Q: How does a nanobody grip a site that mixes greasy helix side chains with a glycine-rich stretch offering little but backbone? The target is hemolysin from Granulibacter bethesdensis.

Target sequence: MKKRNFEEAKTRAELMLRDRVKFIEIPDDINILDDQFIQGDGFWIFFMNKNITLHPEDWFLKQFSAYIVGETGGGGYMRDLRKNPIELQKALDGLAIAYRSNTDK

Starting nanobody: EVQLVESGGGLVQPGGSLRLSCVGSGRTFRIDSMGWYRQAPGQEPEFLARITRDGSTNYADSVKGRFTISRDLAKSTVYLQMDYLKPEDTAVYYCNAQWVRGIVHAWGQGTQVTVSS

Structure prediction before any mutation:
Amino acid sequence: MKKRNFEEAKTRAELMLRDRVKFIEIPDDINILDDQFIQGDGFWIFFMNKNITLHPEDWFLKQFSAYIVGETGGGGYMRDLRKNPIELQKALDGLAIAYRSNTDK
Amino acid sequence: EVQLVESGGGLVQPGGSLRLSCVGSGRTFRIDSMGWYRQAPGQEPEFLARITRDGSTNYADSVKGRFTISRDLAKSTVYLQMDYLKPEDTAVYYCNAQWVRGIVHAWGQGTQVTVSS
């Protein structure tokens, strides 16, 4: 089974985010992901660049601005928990269980 | 990944009914629950209803008795039957799926429901 390396995971997260914000005016030459990322056991989490200005109607983009990419497939959206370390660690533990076994493929 | 597509929105008169559908595709076998939210212009999104894998349902008080969530597991589809619609129900309606103990989400693009004379 082929595992995504970091660059492949980052590219996937960028595609996910660009699809969600394609109706927002964002120059193609800016980084749409934050420089910070999290590598977990079997997955990565990437974050929307905080400098992207969102319309008030874009609530779901604001609330679900972290992008999960599994090493062997799968992924989705979650809340950006970087400012809540206890909840972040609980989420990372749960994600490791879900993505470690490759059963999500 | 999981993709969700809503349909069934439209223009309806007060007192009318609509049935929304949400079709999931991709890795749908991992989904623990599916649900509906809505957002009117200038307001925060509102939870409406959720159905879990075991068939249990939960409704927001504001729609209890008027809205019914149901599913077709073979089609990976969830429905929202909306009866006795009011102008206040005018919003974009979004389908949501959750897994990994509610940590991971997927959202649809929304379908517009307009209740007006």
């Amino acid at each position: 089974m082929k595992k995504r390396n970091f660059e492949e995971a980052k590219t996937r997260a960028e595609l996910m985010l660009r699809d969600r914000v394609k109706f927002i005016e964002i120059p193609d030459d800016i980084n749409i992901l934050d420089d910070q990322f999290i590598q977990g056991d079997g997955f990565w989490i990437f974050f929307m660049n905080k400098n992207i200005t969102l319309h008030p109607e874009d609530w779901f983009l604001k609330q679900f601005s972290a992008y999960i990419v599994g090493e062997t497939g799968g992924g989705g959206y979650m809340r950006d928990l970087r400012k809540n370390p206890i909840e972040l660690q609980k989420a990372l533990d749960g994600l490791a269980i879900a993505y470690r076994s490759n059963t999500d493929k | 990944e999981v993709q969700l597509v809503e349909s069934g929105g439209g223009l309806v008169q007060p007192g009318g009914s609509l049935r929304l559908s949400c079709v999931g595709s991709g890795r749908t076998f991992r989904i623990d629950s599916m649900g509906w939210y809505r957002q009117a212009p200038g307001q925060e999104p509102e939870f409406l209803a959720r159905i879990t894998r075991d068939g249990s349902t939960n409704y927001a008080d504001s729609v209890k008795g008027r809205f019914t969530i149901s599913r077709d597991l073979a089609k990976s589809t969830v429905y929202l039957q909306m009866d006795y619609l009011k102008p206040e129900d005018t919003a974009v309606y979004y389908c949501n799926a959750q897994w990994v103990r509610g940590i991971v989400h997927a959202w649809g693009q929304g379908t517009q429901v307009t209740v007006s004379s």

A: It starts with CDR3 lying against a target helix and strand, while its framework covers the target's Trp59, Phe60 and Phe64. All structures and binding outcomes here are computer predictions, not measurements. Numbering runs sequentially along each chain, not by an antibody scheme, and each round is compared with the best design so far, the reference.

Q: What does I103N do in CDR3?

A: It ranks far lower. Binder Ile103 sits against the target's Met78, Ala91 and Leu95, whereas the variant has no reliable placement. A polar amide probably pays too much for shedding water on this nonpolar patch.

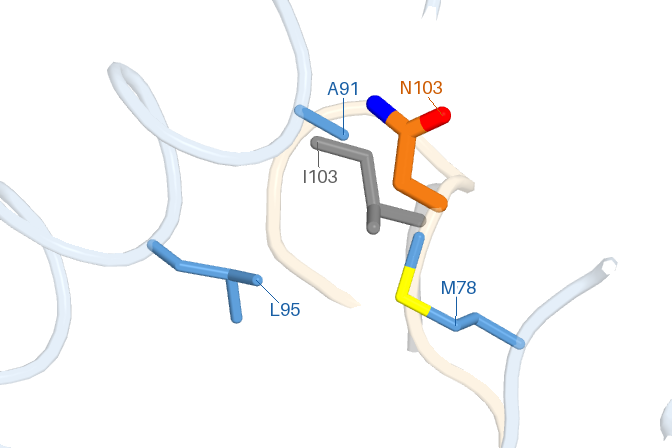
I103N beside target Met78, Ala91 and Leu95, with the old side chain gray, the new one orange and target residues blue. The close-ups each come from a single predicted structure, whose polar contacts are dashed; the description keeps to bonds found in a majority of the models.

Q: And V100G, in the same loop?

A: That ranks lower. Valine rests on target Leu95 and Ala98, which glycine only grazes. New contacts from binder Trp99 to target Gly75 and binder Arg101 to target Gly94 apparently cannot replace that packing.

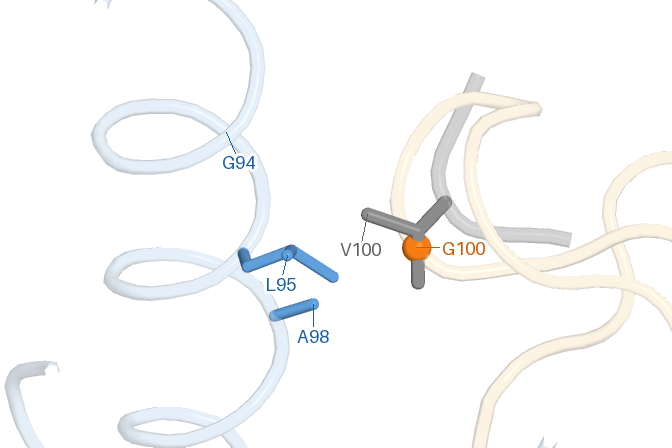
V100G with target Gly94, Leu95 and Ala98.

Q: What about F29D, in CDR1?

A: The ranking is essentially unchanged, so the reference stays. Phenylalanine only brushes target Thr103 and Asp104, and aspartate finds no lasting partner, so little seems at stake in this pose.

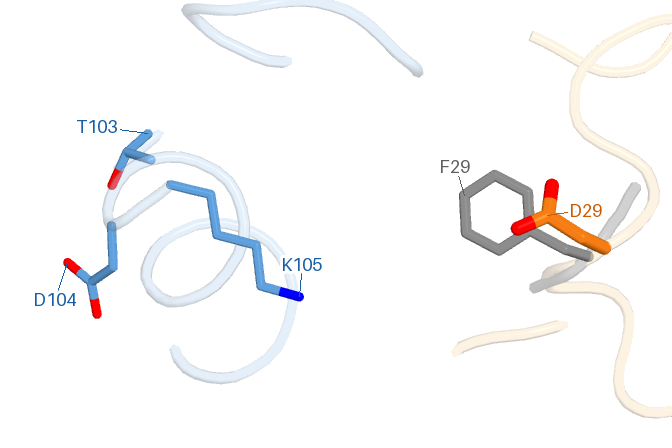
F29D with target Thr103, Asp104 and Lys105.

Q: How does V100R fare?

A: It ranks far lower. Valine's fit against target Leu95 and Ala98 gives way to an uncertain pose. A long, charged side chain is probably a poor match for that nonpolar helix face.

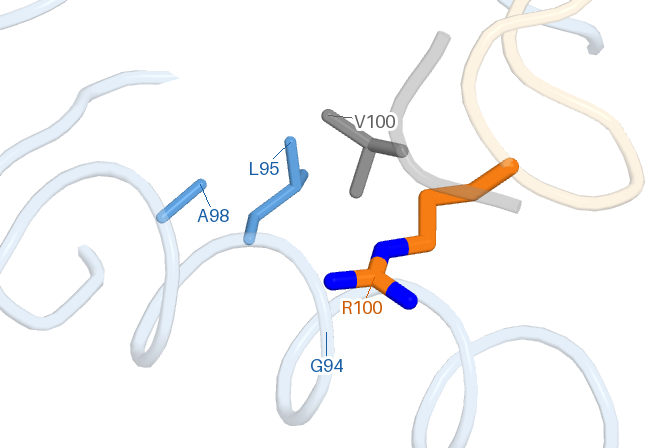
V100R with target Gly94, Leu95 and Ala98.

Q: What happens with H105F, in CDR3?

A: The design ranks lower. Histidine touches target Phe64 and forms a backbone-to-backbone hydrogen bond with target Tyr77. The variant cannot be placed with confidence, perhaps because a larger, wholly nonpolar ring sits badly beside that pairing.

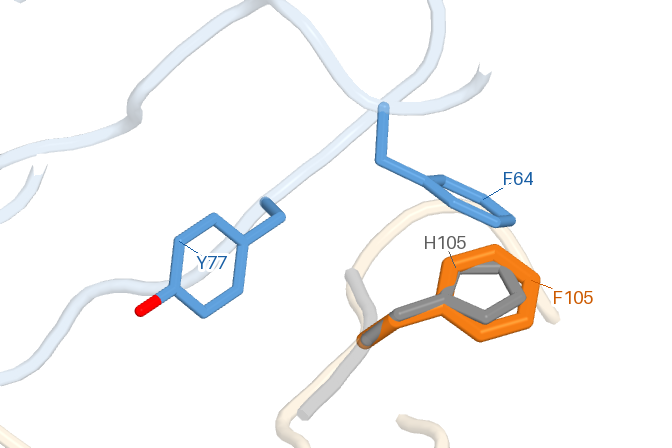
H105F with target Phe64 and Tyr77.

Q: And R27Q, in CDR1?

A: This ranks far lower. Arginine merely skims target Thr72, Gly73, Gly74, Asp104 and Lys105, yet glutamine leaves no dependable pose. Such faint contacts do not explain the drop.

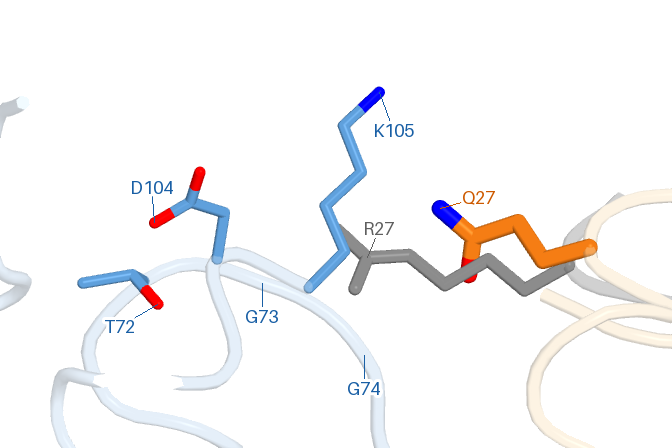
R27Q with target Thr72, Gly73, Gly74, Asp104 and Lys105.

Q: Back in CDR3, what does V104W do?

A: It ranks far lower. Valine nestles against Ile68 and Gly76 in the target's strands, and with tryptophan the complex is poorly defined. The bulky indole probably lacks room so near the backbone.

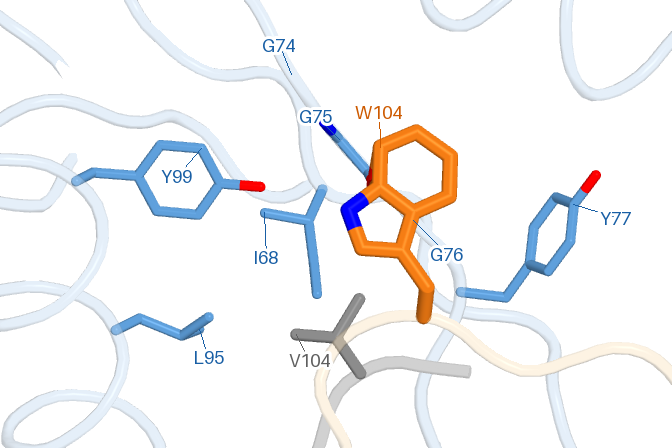
V104W with target residues including Ile68, Gly76 and Tyr77.

Q: And V104F?

A: It too ranks far lower. No convincing pose replaces valine's fit on target Ile68 and Gly76. Both aromatic mutations suggest a tight space.

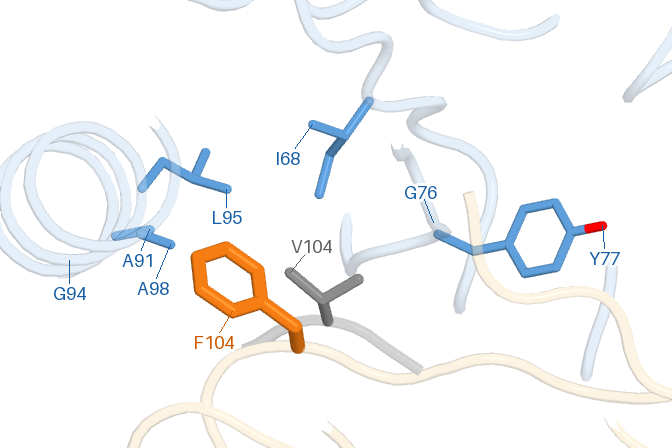
V104F with target residues including Ile68, Gly76 and Leu95.

Q: What comes of R27F?

A: It ranks higher and becomes the reference. Arginine's faint contacts disappear and phenylalanine makes no persistent ones, but binder Trp99 now meets target Gly76. The benefit may come through loop shape. Removing the charge cannot be the whole reason, since glutamine does that too.

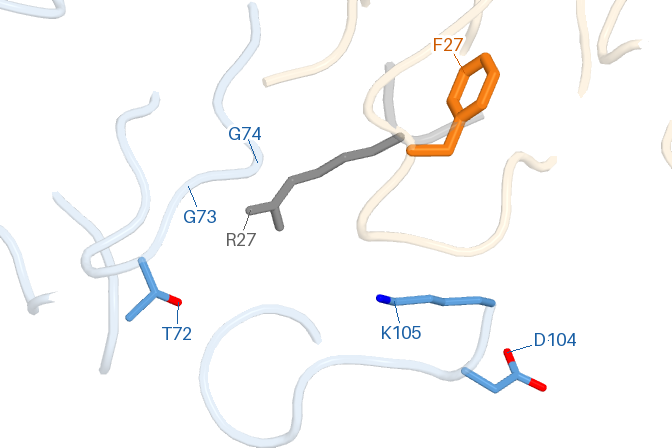
R27F with target Thr72, Gly73, Gly74, Asp104 and Lys105.

Q: How about T28S+V100R+I103L, spanning CDR1 and CDR3?

A: The combination ranks far lower. In the reference, Thr28 grazes target Gly74 and Asn102, while binder Val100 and Ile103 cover the patch around target Leu95. The variant has no trustworthy pose. V100R is damaging alone and is the likely cause, leaving the other mutations unjudged.

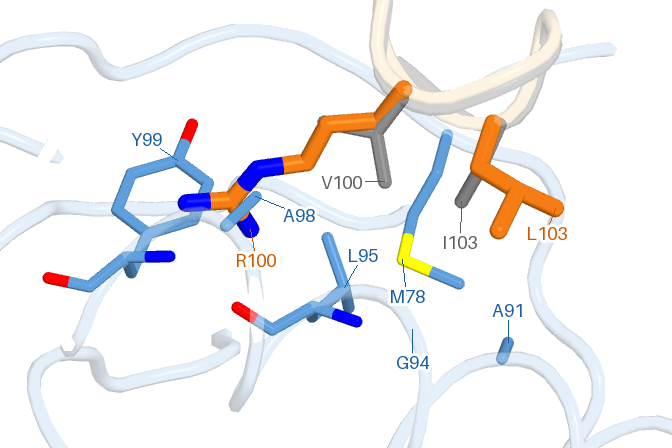
I103L and V100R, laid onto the earlier design's pose, with target Met78, Ala91, Leu95 and Ala98.

Q: What does I103V do?

A: It ranks lower. Valine still reaches target Met78, Ala91 and Leu95, but with one carbon fewer it probably fills the space less well. Binder Thr28 also replaces Phe29 against target Gly74, and binder Trp99 loses target Gly76.

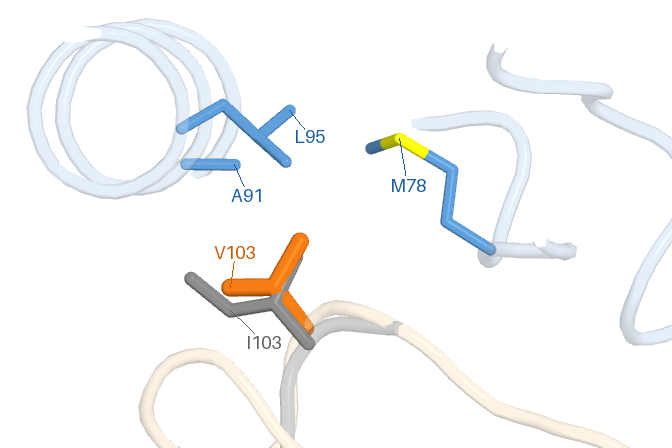
I103V with target Met78, Ala91 and Leu95.

Q: And F29S+I103F+H105N?

A: This ranks higher, and all three mutations enter the reference. Binder Phe103 keeps target Ala91 but trades Met78 and Leu95 for Leu81 and Lys90, whose hydrocarbon portions can support a ring. Binder Asn105 retains histidine's contacts and adds a hydrogen bond to the backbone of target Tyr77.

Binder Phe29, which by now lies against target Gly74, Ala98 and Tyr99, becomes a serine with no stable contact. Elsewhere, binder Phe27 reaches target Gly73 and Gly74, and binder Arg30 hydrogen-bonds to the backbone of target Ala98, a residue that binder Val100 releases. This round cannot apportion the credit.

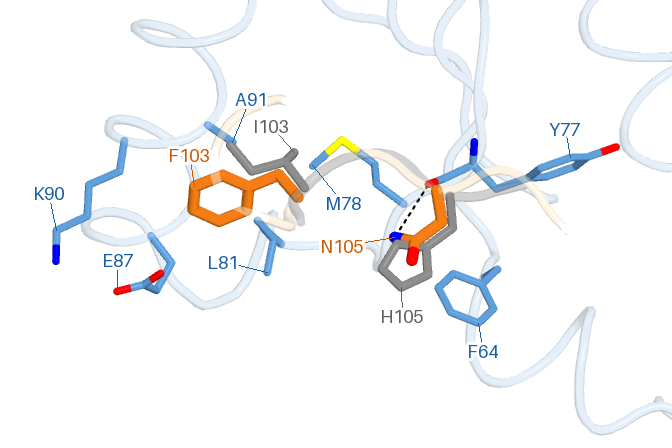
I103F and H105N with target Phe64, Tyr77, Leu81, Lys90 and Ala91.

Q: What about R30I, in CDR1?

A: It ranks higher and is carried forward. Arginine's hydrogen bond to target Ala98 goes, and isoleucine has no regular partner. Binder Val2 and Thr28 settle on target Gly74, as binder Phe27 leaves both it and target Gly73. The loop may sit more comfortably, though the contacts give no clear explanation.

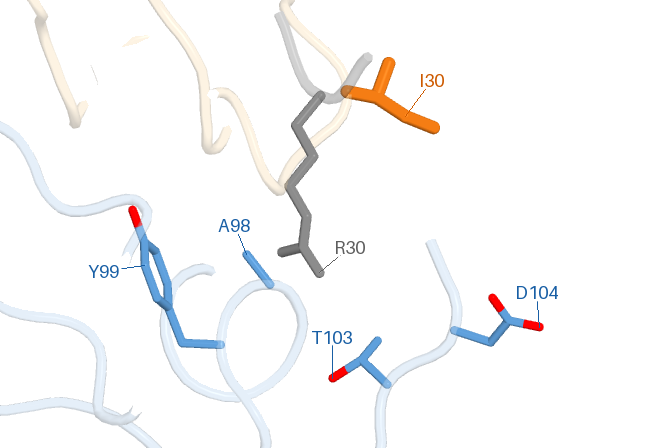
R30I with target Ala98, Tyr99, Thr103 and Asp104.

Q: How does N105K compare?

A: It ranks far lower. Lysine preserves the contact with target Phe64 and the backbone pairing with target Tyr77, so the visible losses lie elsewhere. Binder Thr28 leaves target Gly74, binder Trp99 leaves target Gly75, and binder Tyr94 loses a hydrogen bond to target Lys22. The added length and charge may unsettle the wider interface.

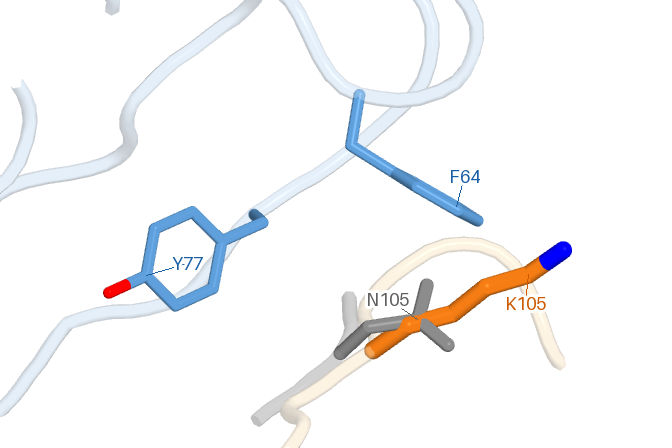
N105K with target Phe64 and Tyr77.

Q: What happens with T28D+V104I+N105D?

A: Together they rank far lower. The reference residues touch target Gly74, Ile68, Gly76, Phe64 and Tyr77, but the variant's placement is unresolved. Burying carboxylates near backbone carbonyls could be costly, as could crowding binder position 104, and these effects cannot be separated.

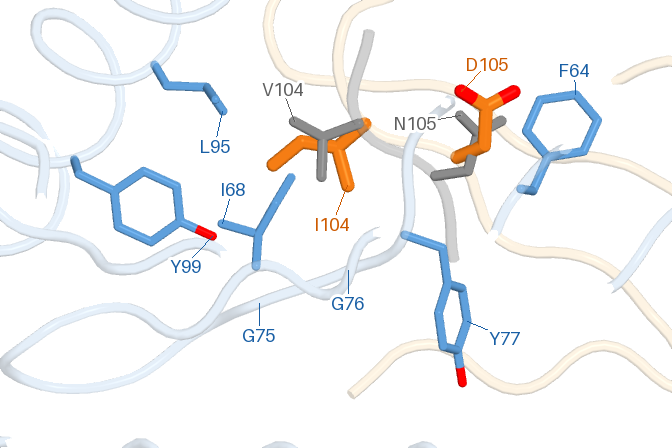
V104I and N105D with target Phe64, Ile68, Gly76 and Tyr77.

Q: And S29F, restoring the starting residue?

A: The reversal ranks lower. Serine hardly reaches target Ala98, whereas phenylalanine covers target Gly74, Ala98 and Tyr99. Binder Asn105 also regains its extra bond to target Tyr77, absent in the reference. However, binder Thr28 loses target Gly74, so the ring may displace a more favorable loop arrangement despite its added contacts.

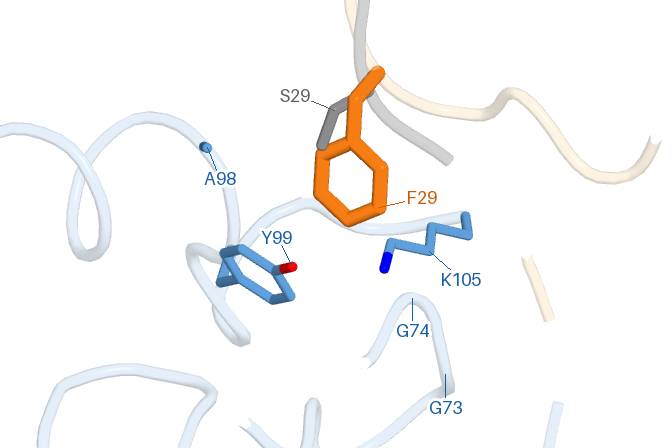
S29F with target Gly73, Gly74, Ala98 and Tyr99.

Q: How does G26L+F103R+N105Q fare?

A: It ranks far lower. In the reference, CDR1's Gly26 brushes target Gly74, binder Phe103 lies on target Leu81, Lys90 and Ala91, and binder Asn105 meets target Phe64 and Tyr77. The variant has no credible pose. Arginine near target Lys90 could be repelled, but no mutation is isolated.

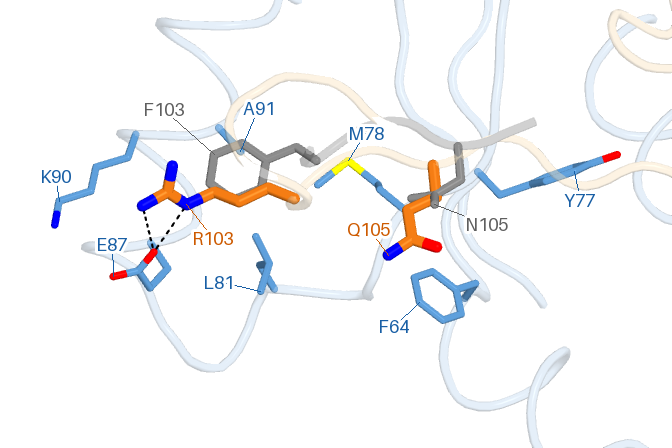
F103R and N105Q with target Phe64, Tyr77, Leu81, Lys90 and Ala91.

Q: What does S29N give?

A: It ranks about level, and serine stays. Asparagine lacks even serine's light touch on target Ala98. Binder Phe27 returns to target Gly73 and Gly74, while binder Val2 and Thr28 leave target Gly74 and binder Trp99 leaves target Gly75. These shifts may roughly cancel.

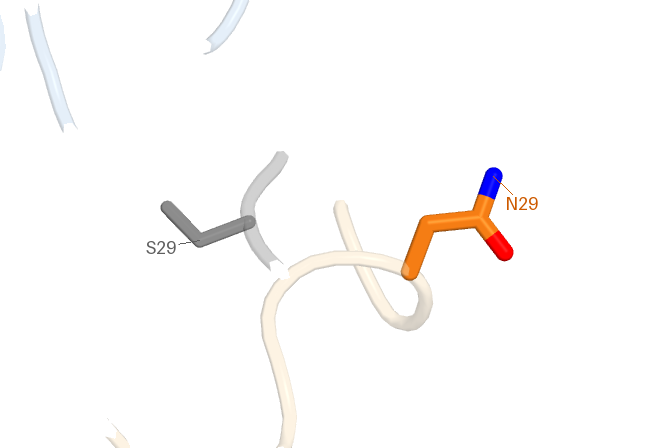
S29N, with the old binder laid onto the new pose and no target residue near enough to draw.

Q: Which design ranks highest overall?

A: The one carrying R27F+F29S+R30I+I103F+H105N. It ranks far higher than the start, with a confidently predicted interface.

Final nanobody: EVQLVESGGGLVQPGGSLRLSCVGSGFTSIIDSMGWYRQAPGQEPEFLARITRDGSTNYADSVKGRFTISRDLAKSTVYLQMDYLKPEDTAVYYCNAQWVRGFVNAWGQGTQVTVSS

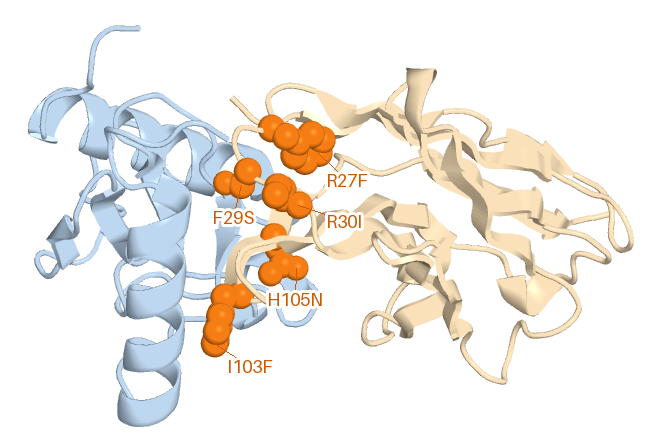
The whole final complex, with the target pale blue, the binder pale orange and side chains that differ from the start as orange spheres.

Q: What does this target want from a binder?

A: The predictions favor a closely fitted, largely hydrophobic CDR3: compact Val100 against target Gly94 and Leu95, a large nonpolar residue such as Phe103 against target Leu81, Lys90 and Ala91, and small Val104 against target Ile68 and Gly76. Neutral, polar Asn105 suits the backbone pairing with target Tyr77. Binder Trp99 covers target Gly75 and Gly76, while framework Gln39, Pro45 and Trp107 engage the target's Trp59, Phe60 and Phe64. CDR1 seems to act mostly indirectly, with Phe27, Ile30 and a small polar residue at 29 preferred in the final setting.

On the binder, the predictions argue against glycine or arginine at 100, asparagine or valine at 103, aromatics at 104, phenylalanine or lysine at 105, and glutamine at 27.